The target is a SWIM-type domain-containing protein from Dipteronia, possibly just one domain of it.

Target sequence: MLMSSIAECLNSYLRHARQIPVTVLIEFIRDMMQKWFHDCLNHAKTLRTQLTTWVTTLLNQRNEESTMFMVRPIDGNEFLVKDGGKDGLVNLIERTCTCQEFQIYMLPCKHALAALRA

Starting minibinder: NKEEEIQDEIIDEATEIVKKMEKGEISLDEAIDESVEKVKEAAKENPSAADYAVYVHAFILLFAGRQQDGSFETMLKLEKFFNSLLKIAEEAKQ

Backbone model:
């Protein structure tokens, strides 16, 4: 009984595909890599379903709280957000807010969501 | 003919690397290193066959490597490997 390894199967394939121009074969390798990357990305998205639900619920609550806030740009990266109580100074590049929640939780706080909407 | 003999040698060298990996005698990292050296040798001895050597080693290690471990980390490792091979063939044409 003869058992074929993957190496021997690939050897046979390579010998029989000899007539294809090498530039086409190199592009086939690029396509294989892109498809593999896409498959990995789709798998990762599937595994995040429950985490995505929890984060979405929290962000929806924060977004609803932020709808009445007034946003005043200070420069391209900084925004003063007036929330009626304690104002938040938001830096969207540094991912900070004076309310501390943005940097502590690594998720946009209500002030940051108002700034992103503006 | 002579072109086919060179191509067959490239195919056989790549096959032997993957056979060792299948047997557990070498790791994927070691197989990558061996393939890089073999492509360098092929490009130096037969610059016109450099692209074919790139194709053969990339194809067989991508396929065999994915069969062993289809993780994102393995994919990134093999992407770097492929790009290294392309650079070797490109430099051989100068």
């Amino acid at each position: 009984m003869l058992m074929s390894s993957i190496a021997e199967c690939l050897n046979s394939y390579l010998r029989h595909a000899r007539q294809i121009p090498v530039t086409v074969l190199i592009e086939f390798i690029r396509d294989m890599m892109q498809k593999w990357f896409h498959d990995c990305l789709n798998h990762a998205k599937t595994l995040r379903t429950q985490l995505t639900t929890w984060v979405t619920t929290l962000l929806n609550q924060r977004n609803e709280e932020s709808t009445m806030f007034m946003v005043r740009p200070i420069d391209g990266n900084e925004f003063l957000v007036k929330d009626g109580g304690k104002d938040g100074l938001v830096n969207l590049i540094e991912r900070t807010c004076t309310c501390q929640e943005f940097q502590i939780y690594m998720l946009p706080c209500k002030h940051a969501l108002a700034a992103l909407r503006a | 003919n002579k072109e086919e003999e060179i191509q067959d040698e490239i195919i056989d060298e790549a096959t032997e690397i993957v056979k060792k990996m299948e047997k557990g005698e070498i790791s994927l990292d070691e197989a990558i290193d061996e393939s890089v050296e073999k492509v360098k040798e092929a490009a130096k001895e037969n610059p016109s066959a450099a692209d074919y050597a790139v194709y053969v080693h990339a194809f067989i290690l991508l396929f065999a490597g994915r069969q062993q471990d289809g993780s994102f980390e393995t994919m990134l490792k093999l992407e770097k490997f492929f790009n290294s091979l392309l650079k070797i063939a490109e430099e051989a044409k100068q």

None of these binders has been made or tested; all structures and binding effects are computed predictions.

Does the starting design, our baseline, lose predicted affinity with p.Asp8Asn and p.Tyr55Glu? Asp8, in binder helix 1, forms salt bridges with target Arg15 and Arg18; Tyr55, in helix 3, rests against target Leu14, Leu25 and Ile29. Yes, it retains far less. No reliable pose emerges, plausibly because one mutation removes a paired charge and the other puts a charge among hydrocarbons.

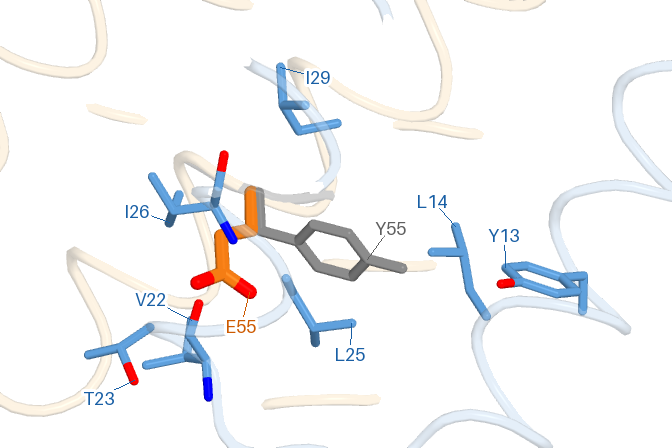
Position 55 in p.Tyr55Glu near target Leu14, Leu25 and Ile29, with the old side chain gray, the new orange and target residues blue. Each close-up shows one of several predicted models, with close polar atoms joined by dashes; only those that persist from model to model count as bonds in the text.

Is binding predicted to strengthen with p.Gln7Trp and p.Asp12Tyr, in helix 1? Gln7 hydrogen-bonds to target Arg18, and Asp12 pairs with target Arg15. No, it appears weaker. Trp7 merely leans on Arg18 and Tyr12 finds no lasting partner, suggesting that these arginines prefer polar bonds.

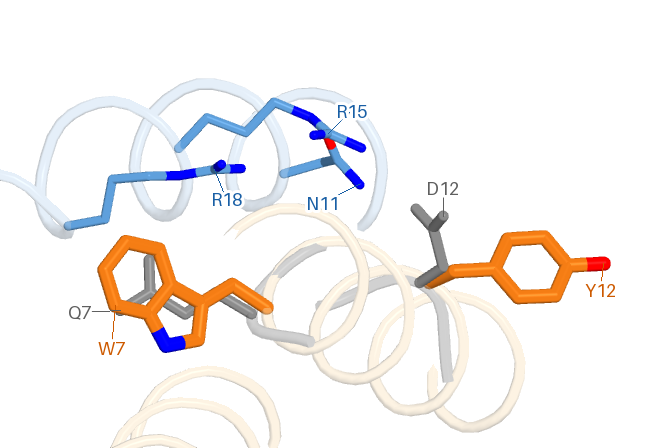
Mutations p.Gln7Trp and p.Asp12Tyr with target Asn11, Arg15 and Arg18.

Suppose we introduce p.Leu62Met and p.Phe82Glu, where Leu62 touches target Ile29, Met33 and Trp36, and Phe82, in helix 4, covers target Ile29 and Arg30. What would happen? Predicted binding would weaken. Met62 misses Trp36, and Glu82 gains a salt bridge to Arg30 but leaves Ile29, probably a poor trade for nonpolar packing.

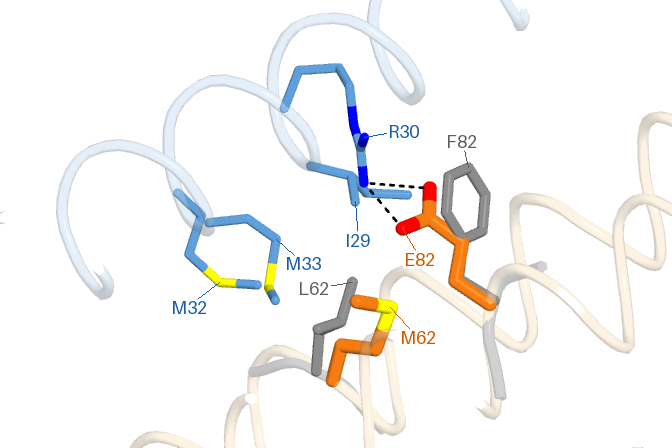
Mutations p.Leu62Met and p.Phe82Glu with target Ile29, Arg30, Met32 and Met33.

What happens with p.Arg66Met and p.Met75Trp? Arg66, in helix 3, lies against target Trp36 and pairs with Asp39; Met75, in helix 4, touches target Met33, Trp36 and Phe37. Predicted binding goes down. Trp75 keeps those neighbors and hydrogen-bonds to the Met33 backbone, but Met66 holds only Trp36, so the missing salt bridge may be the cost.

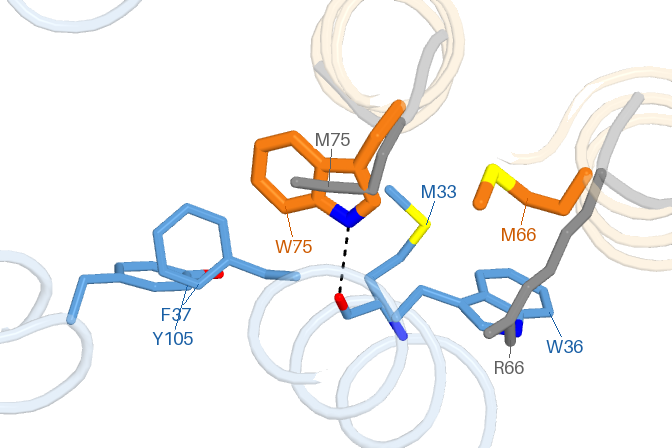
Mutations p.Arg66Met and p.Met75Trp with target Met33, Trp36 and Phe37.

Does binding fall after p.Tyr55Ala and p.Phe59Leu? Both rings touch target Leu14 and Ile29, with Tyr55 also reaching Leu25, and Phe59 reaching Leu10, Tyr13, Phe28 and Met32. No, it is predicted to rise, and this becomes the baseline. Ala55 meets Leu25 and Ile26, Leu59 meets Leu14, Phe28 and Ile29, and binder Ile60 gains target Ala7 and Leu14. Smaller side chains may let helix 3 settle better, though neither mutation can be credited alone.

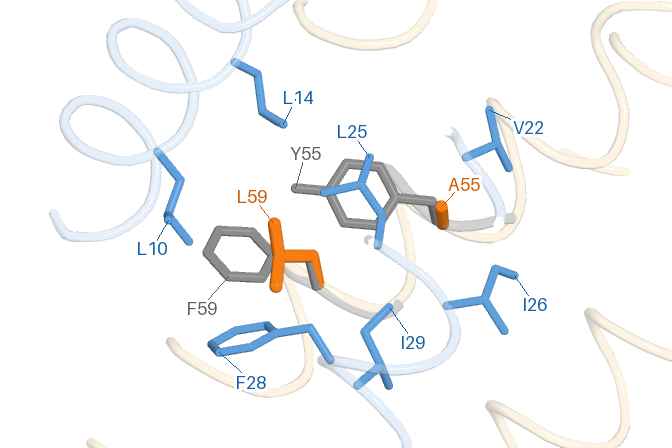
Mutations p.Tyr55Ala and p.Phe59Leu with target Leu14, Leu25, Ile26, Phe28 and Ile29.

Would p.Ala58Gln and p.Glu79Asp hurt the grip? Ala58, in helix 3, grazes target Ile29, and Glu79, in helix 4, rests on target Met33. Yes, modelled binding weakens. Gln58 brings a polar amide against Ile29, while Asp79 seems too short to cover Met33.

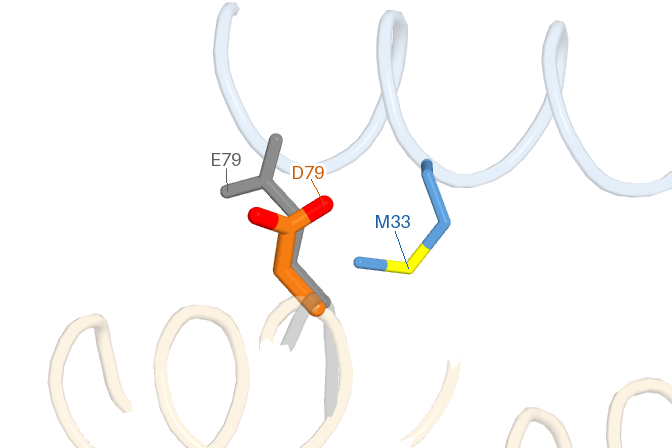
Mutation p.Glu79Asp beside target Met33.

Is less affinity retained with p.Leu62Phe and p.Thr74Tyr? In this baseline Leu62 touches target Met32 and Met33, and Thr74, in helix 4, touches target Trp36. Yes, far less is predicted. Phe62 adds Trp36, but Tyr74 makes no stable contact, and the backbone hydrogen bond from binder loop residue Gly70 to Trp36 disappears. The rings may crowd this corner.

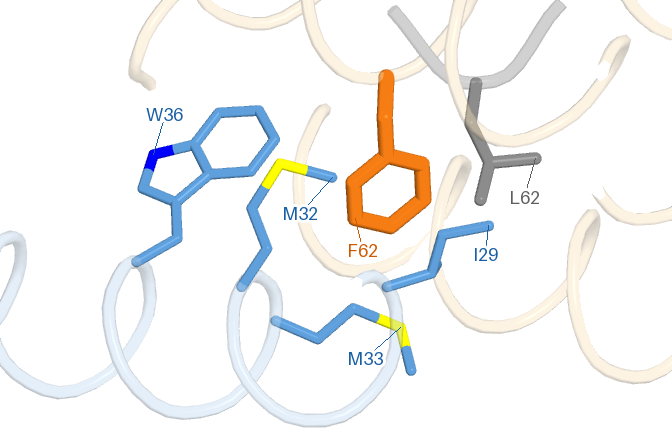
Mutation p.Leu62Phe with target Ile29, Met32, Met33 and Trp36.

Do p.Ala58Phe and p.Thr74His, replacing small residues beside target Ile29 and Trp36 respectively, strengthen predicted binding? No, it appears much weaker. Phe58 reaches Ile29 and Met33, yet His74 loses hold of the target and binder Met75 leaves Met33. Added bulk may displace useful neighbors.

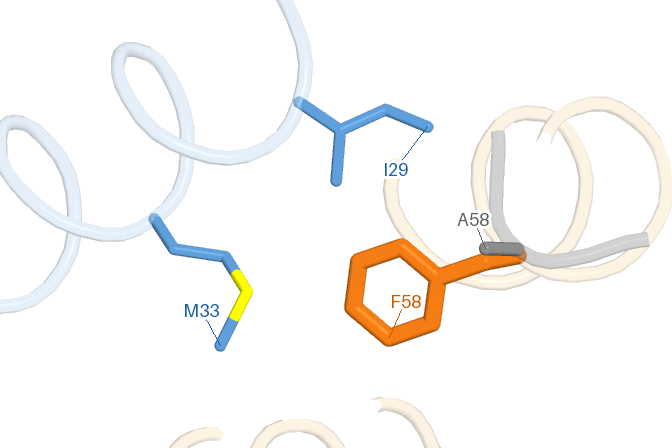
Mutation p.Ala58Phe with target Ile29 and Met33.

Suppose helix 1 receives p.Gln7Lys and p.Lys19His, where Gln7 hydrogen-bonds to target Arg18 and Lys19 forms a salt bridge with target Glu8. What would follow? Probably little change in predicted binding, and the baseline stays. Lys7 hydrogen-bonds to the Arg18 backbone and His19 to Glu8, so polar bonds apparently substitute for one another here.

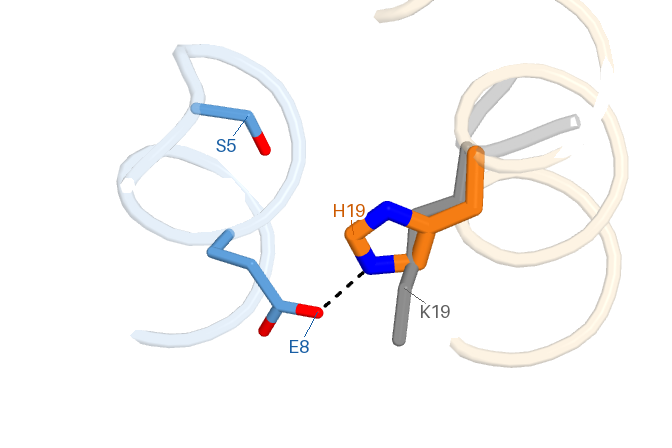
Mutation p.Lys19His with target Ser5 and Glu8.

What becomes of binding with p.Arg66Tyr and p.Leu78Trp? Both original residues touch target Trp36, Leu78 from helix 4, and Arg66 also pairs with target Asp39. It is predicted to drop sharply. Tyr66 keeps Trp36 without the salt bridge, while Trp78 shifts to Ile29 and Met33. Binder Leu62 loses Met33, hinting at competition for space.

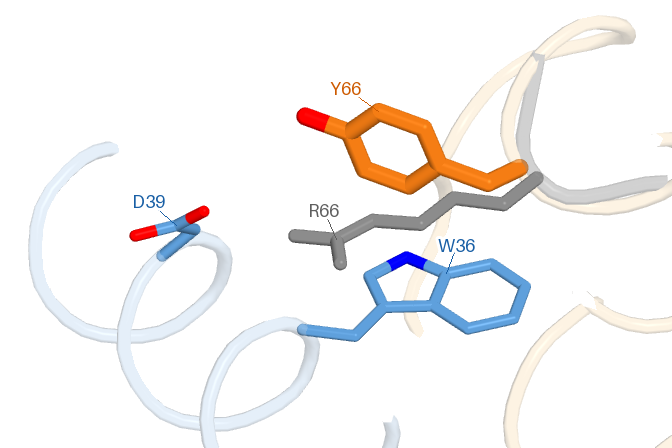
Mutation p.Arg66Tyr with target Trp36 and Asp39.

Does binding decline after p.Glu22Val and p.Gln67Lys? Glu22, in helix 1, hydrogen-bonds to target Ser5 and the backbone of Ile6 and Ala7; Gln67, in helix 3, touches target Ile6. Yes, it is expected to decline. Val22 touches target Met3 and Ser4, and Lys67 touches Met3 and Ile6, but valine probably cannot replace a carboxylate capping the start of a target helix.

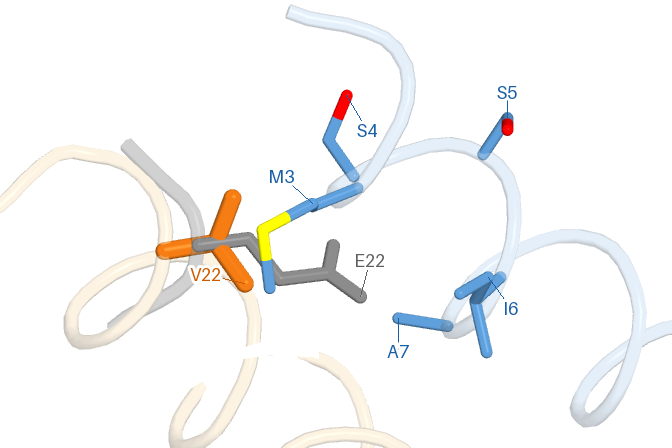
Mutation p.Glu22Val with target Met3, Ser4, Ser5, Ile6 and Ala7.

Would p.Asp8Ser and p.Ala55Trp loosen the hold, given that Asp8 pairs with target Arg15 and Arg18, and Ala55 sits against target Leu25 and Ile26? Yes, predicted binding weakens greatly, and no dependable pose is found. As in the first step, positions 8 and 55 change together, so lost charge and poor fit cannot be separated.

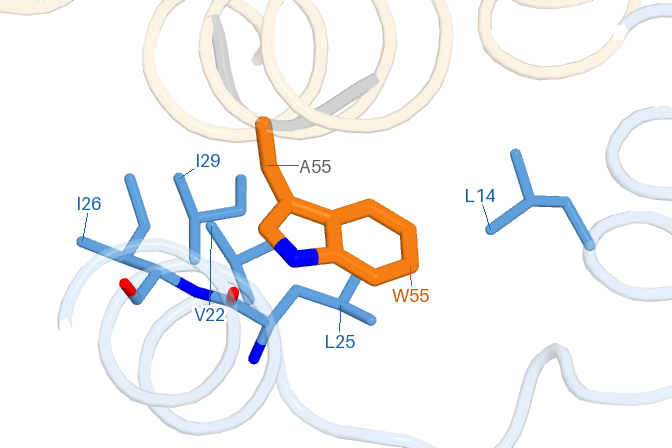
Mutation p.Ala55Trp near target Leu14, Val22, Leu25, Ile26 and Ile29.

Does the binder keep less affinity with p.Gln7Tyr and p.Ala55Val, which alter the hydrogen-bond partner of target Arg18 and the methyl group facing target Leu25 and Ile26? Yes, it is predicted to keep less. Tyr7 has no persistent contact, and binder Glu4 loses Arg18. Val55 keeps alanine's partners, so the contacts do not reveal whether its bulk matters.

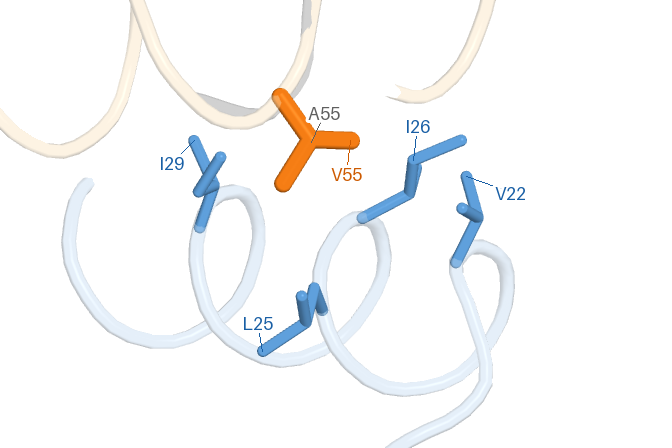
Mutation p.Ala55Val with target Val22, Leu25, Ile26 and Ile29.

Is stronger binding predicted for p.Met75Phe and p.Glu79His? Both original residues touch target Met33, and Met75 also meets Trp36 and Phe37. Yes, it appears stronger, and this becomes the baseline. The new residues keep the same partners, while binder Arg66 gains target Met32. That explains little, though phenylalanine may fit the aromatic patch more snugly.

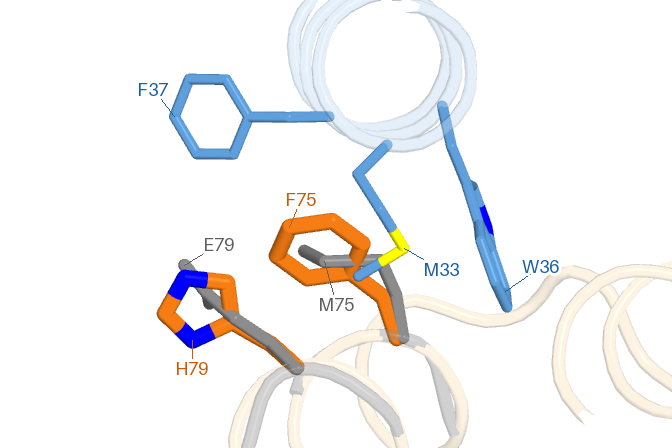
Mutations p.Met75Phe and p.Glu79His with target Met33, Trp36 and Phe37.

Suppose we make p.Leu62Phe and p.Phe75His, with Leu62 on target Met32 and Met33, and Phe75 on target Met33, Trp36 and Phe37. How would binding respond? The modelled grip would weaken greatly. Phe62 again adds Trp36, but His75 loses Phe37 and binder Leu59 leaves target Leu10 and Leu14. Crowding at 62 and polarity at 75 could both contribute.

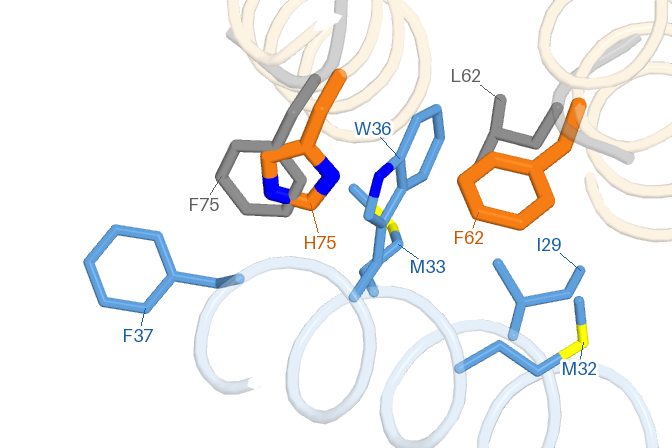
Mutations p.Leu62Phe and p.Phe75His with target Met32, Met33, Trp36 and Phe37.

What happens with p.Leu59Lys and p.Phe75His, when Leu59 nestles among target Leu10, Leu14, Phe28 and Ile29, and Phe75 meets target Met33, Trp36 and Phe37? Predicted binding falls steeply. His75 keeps its neighbors this time, but Lys59 touches only Leu10 and Tyr13, probably because a charge suits this greasy surface poorly.

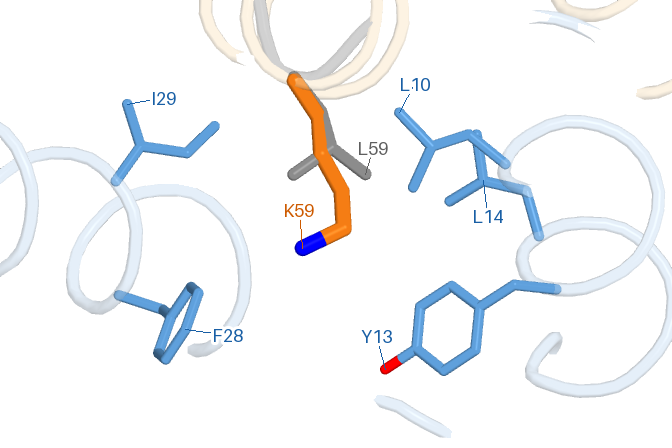
Mutation p.Leu59Lys with target Leu10, Tyr13, Leu14, Phe28 and Ile29.

The best design carries p.Tyr55Ala, p.Phe59Leu, p.Met75Phe and p.Glu79His, and is predicted to bind far better than the start, with a confidently modelled interface.

Final sequence: NKEEEIQDEIIDEATEIVKKMEKGEISLDEAIDESVEKVKEAAKENPSAADYAVAVHALILLFAGRQQDGSFETFLKLHKFFNSLLKIAEEAKQ

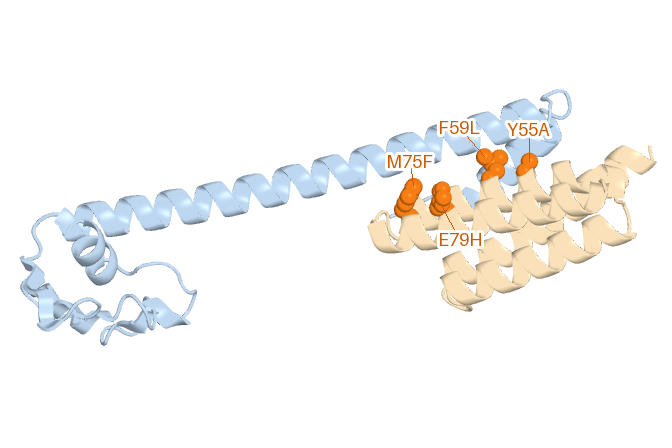
The final complex, with the target pale blue, the binder pale orange and side chains that differ from the start as orange spheres.

So what does this target want? Every step changes two residues, so preferences at single positions remain inferences. Along binder helix 1, the predictions favor polar partners: Asp8 and Asp12 for the target's arginines, Glu22 for the backbone following target Ser5, and hydrogen-bonding side chains at 7 and 19.

In helix 3 they favor modest nonpolar residues, alanine at 55 and 58 and leucine at 59 and 62, against the target surface from Leu10 and Leu14 across to Met33, with binder Arg66 reaching target Asp39. Helix 4 does best with Thr74, Phe75 and Leu78 around target Trp36, His79 on target Met33, and Phe82 over target Ile26 and Ile29.

The predictions discourage removing the salt bridges at binder positions 8, 12 and 66, placing charges in the nonpolar center, and adding bulky rings at 7, 55, 58, 62, 74 or 78.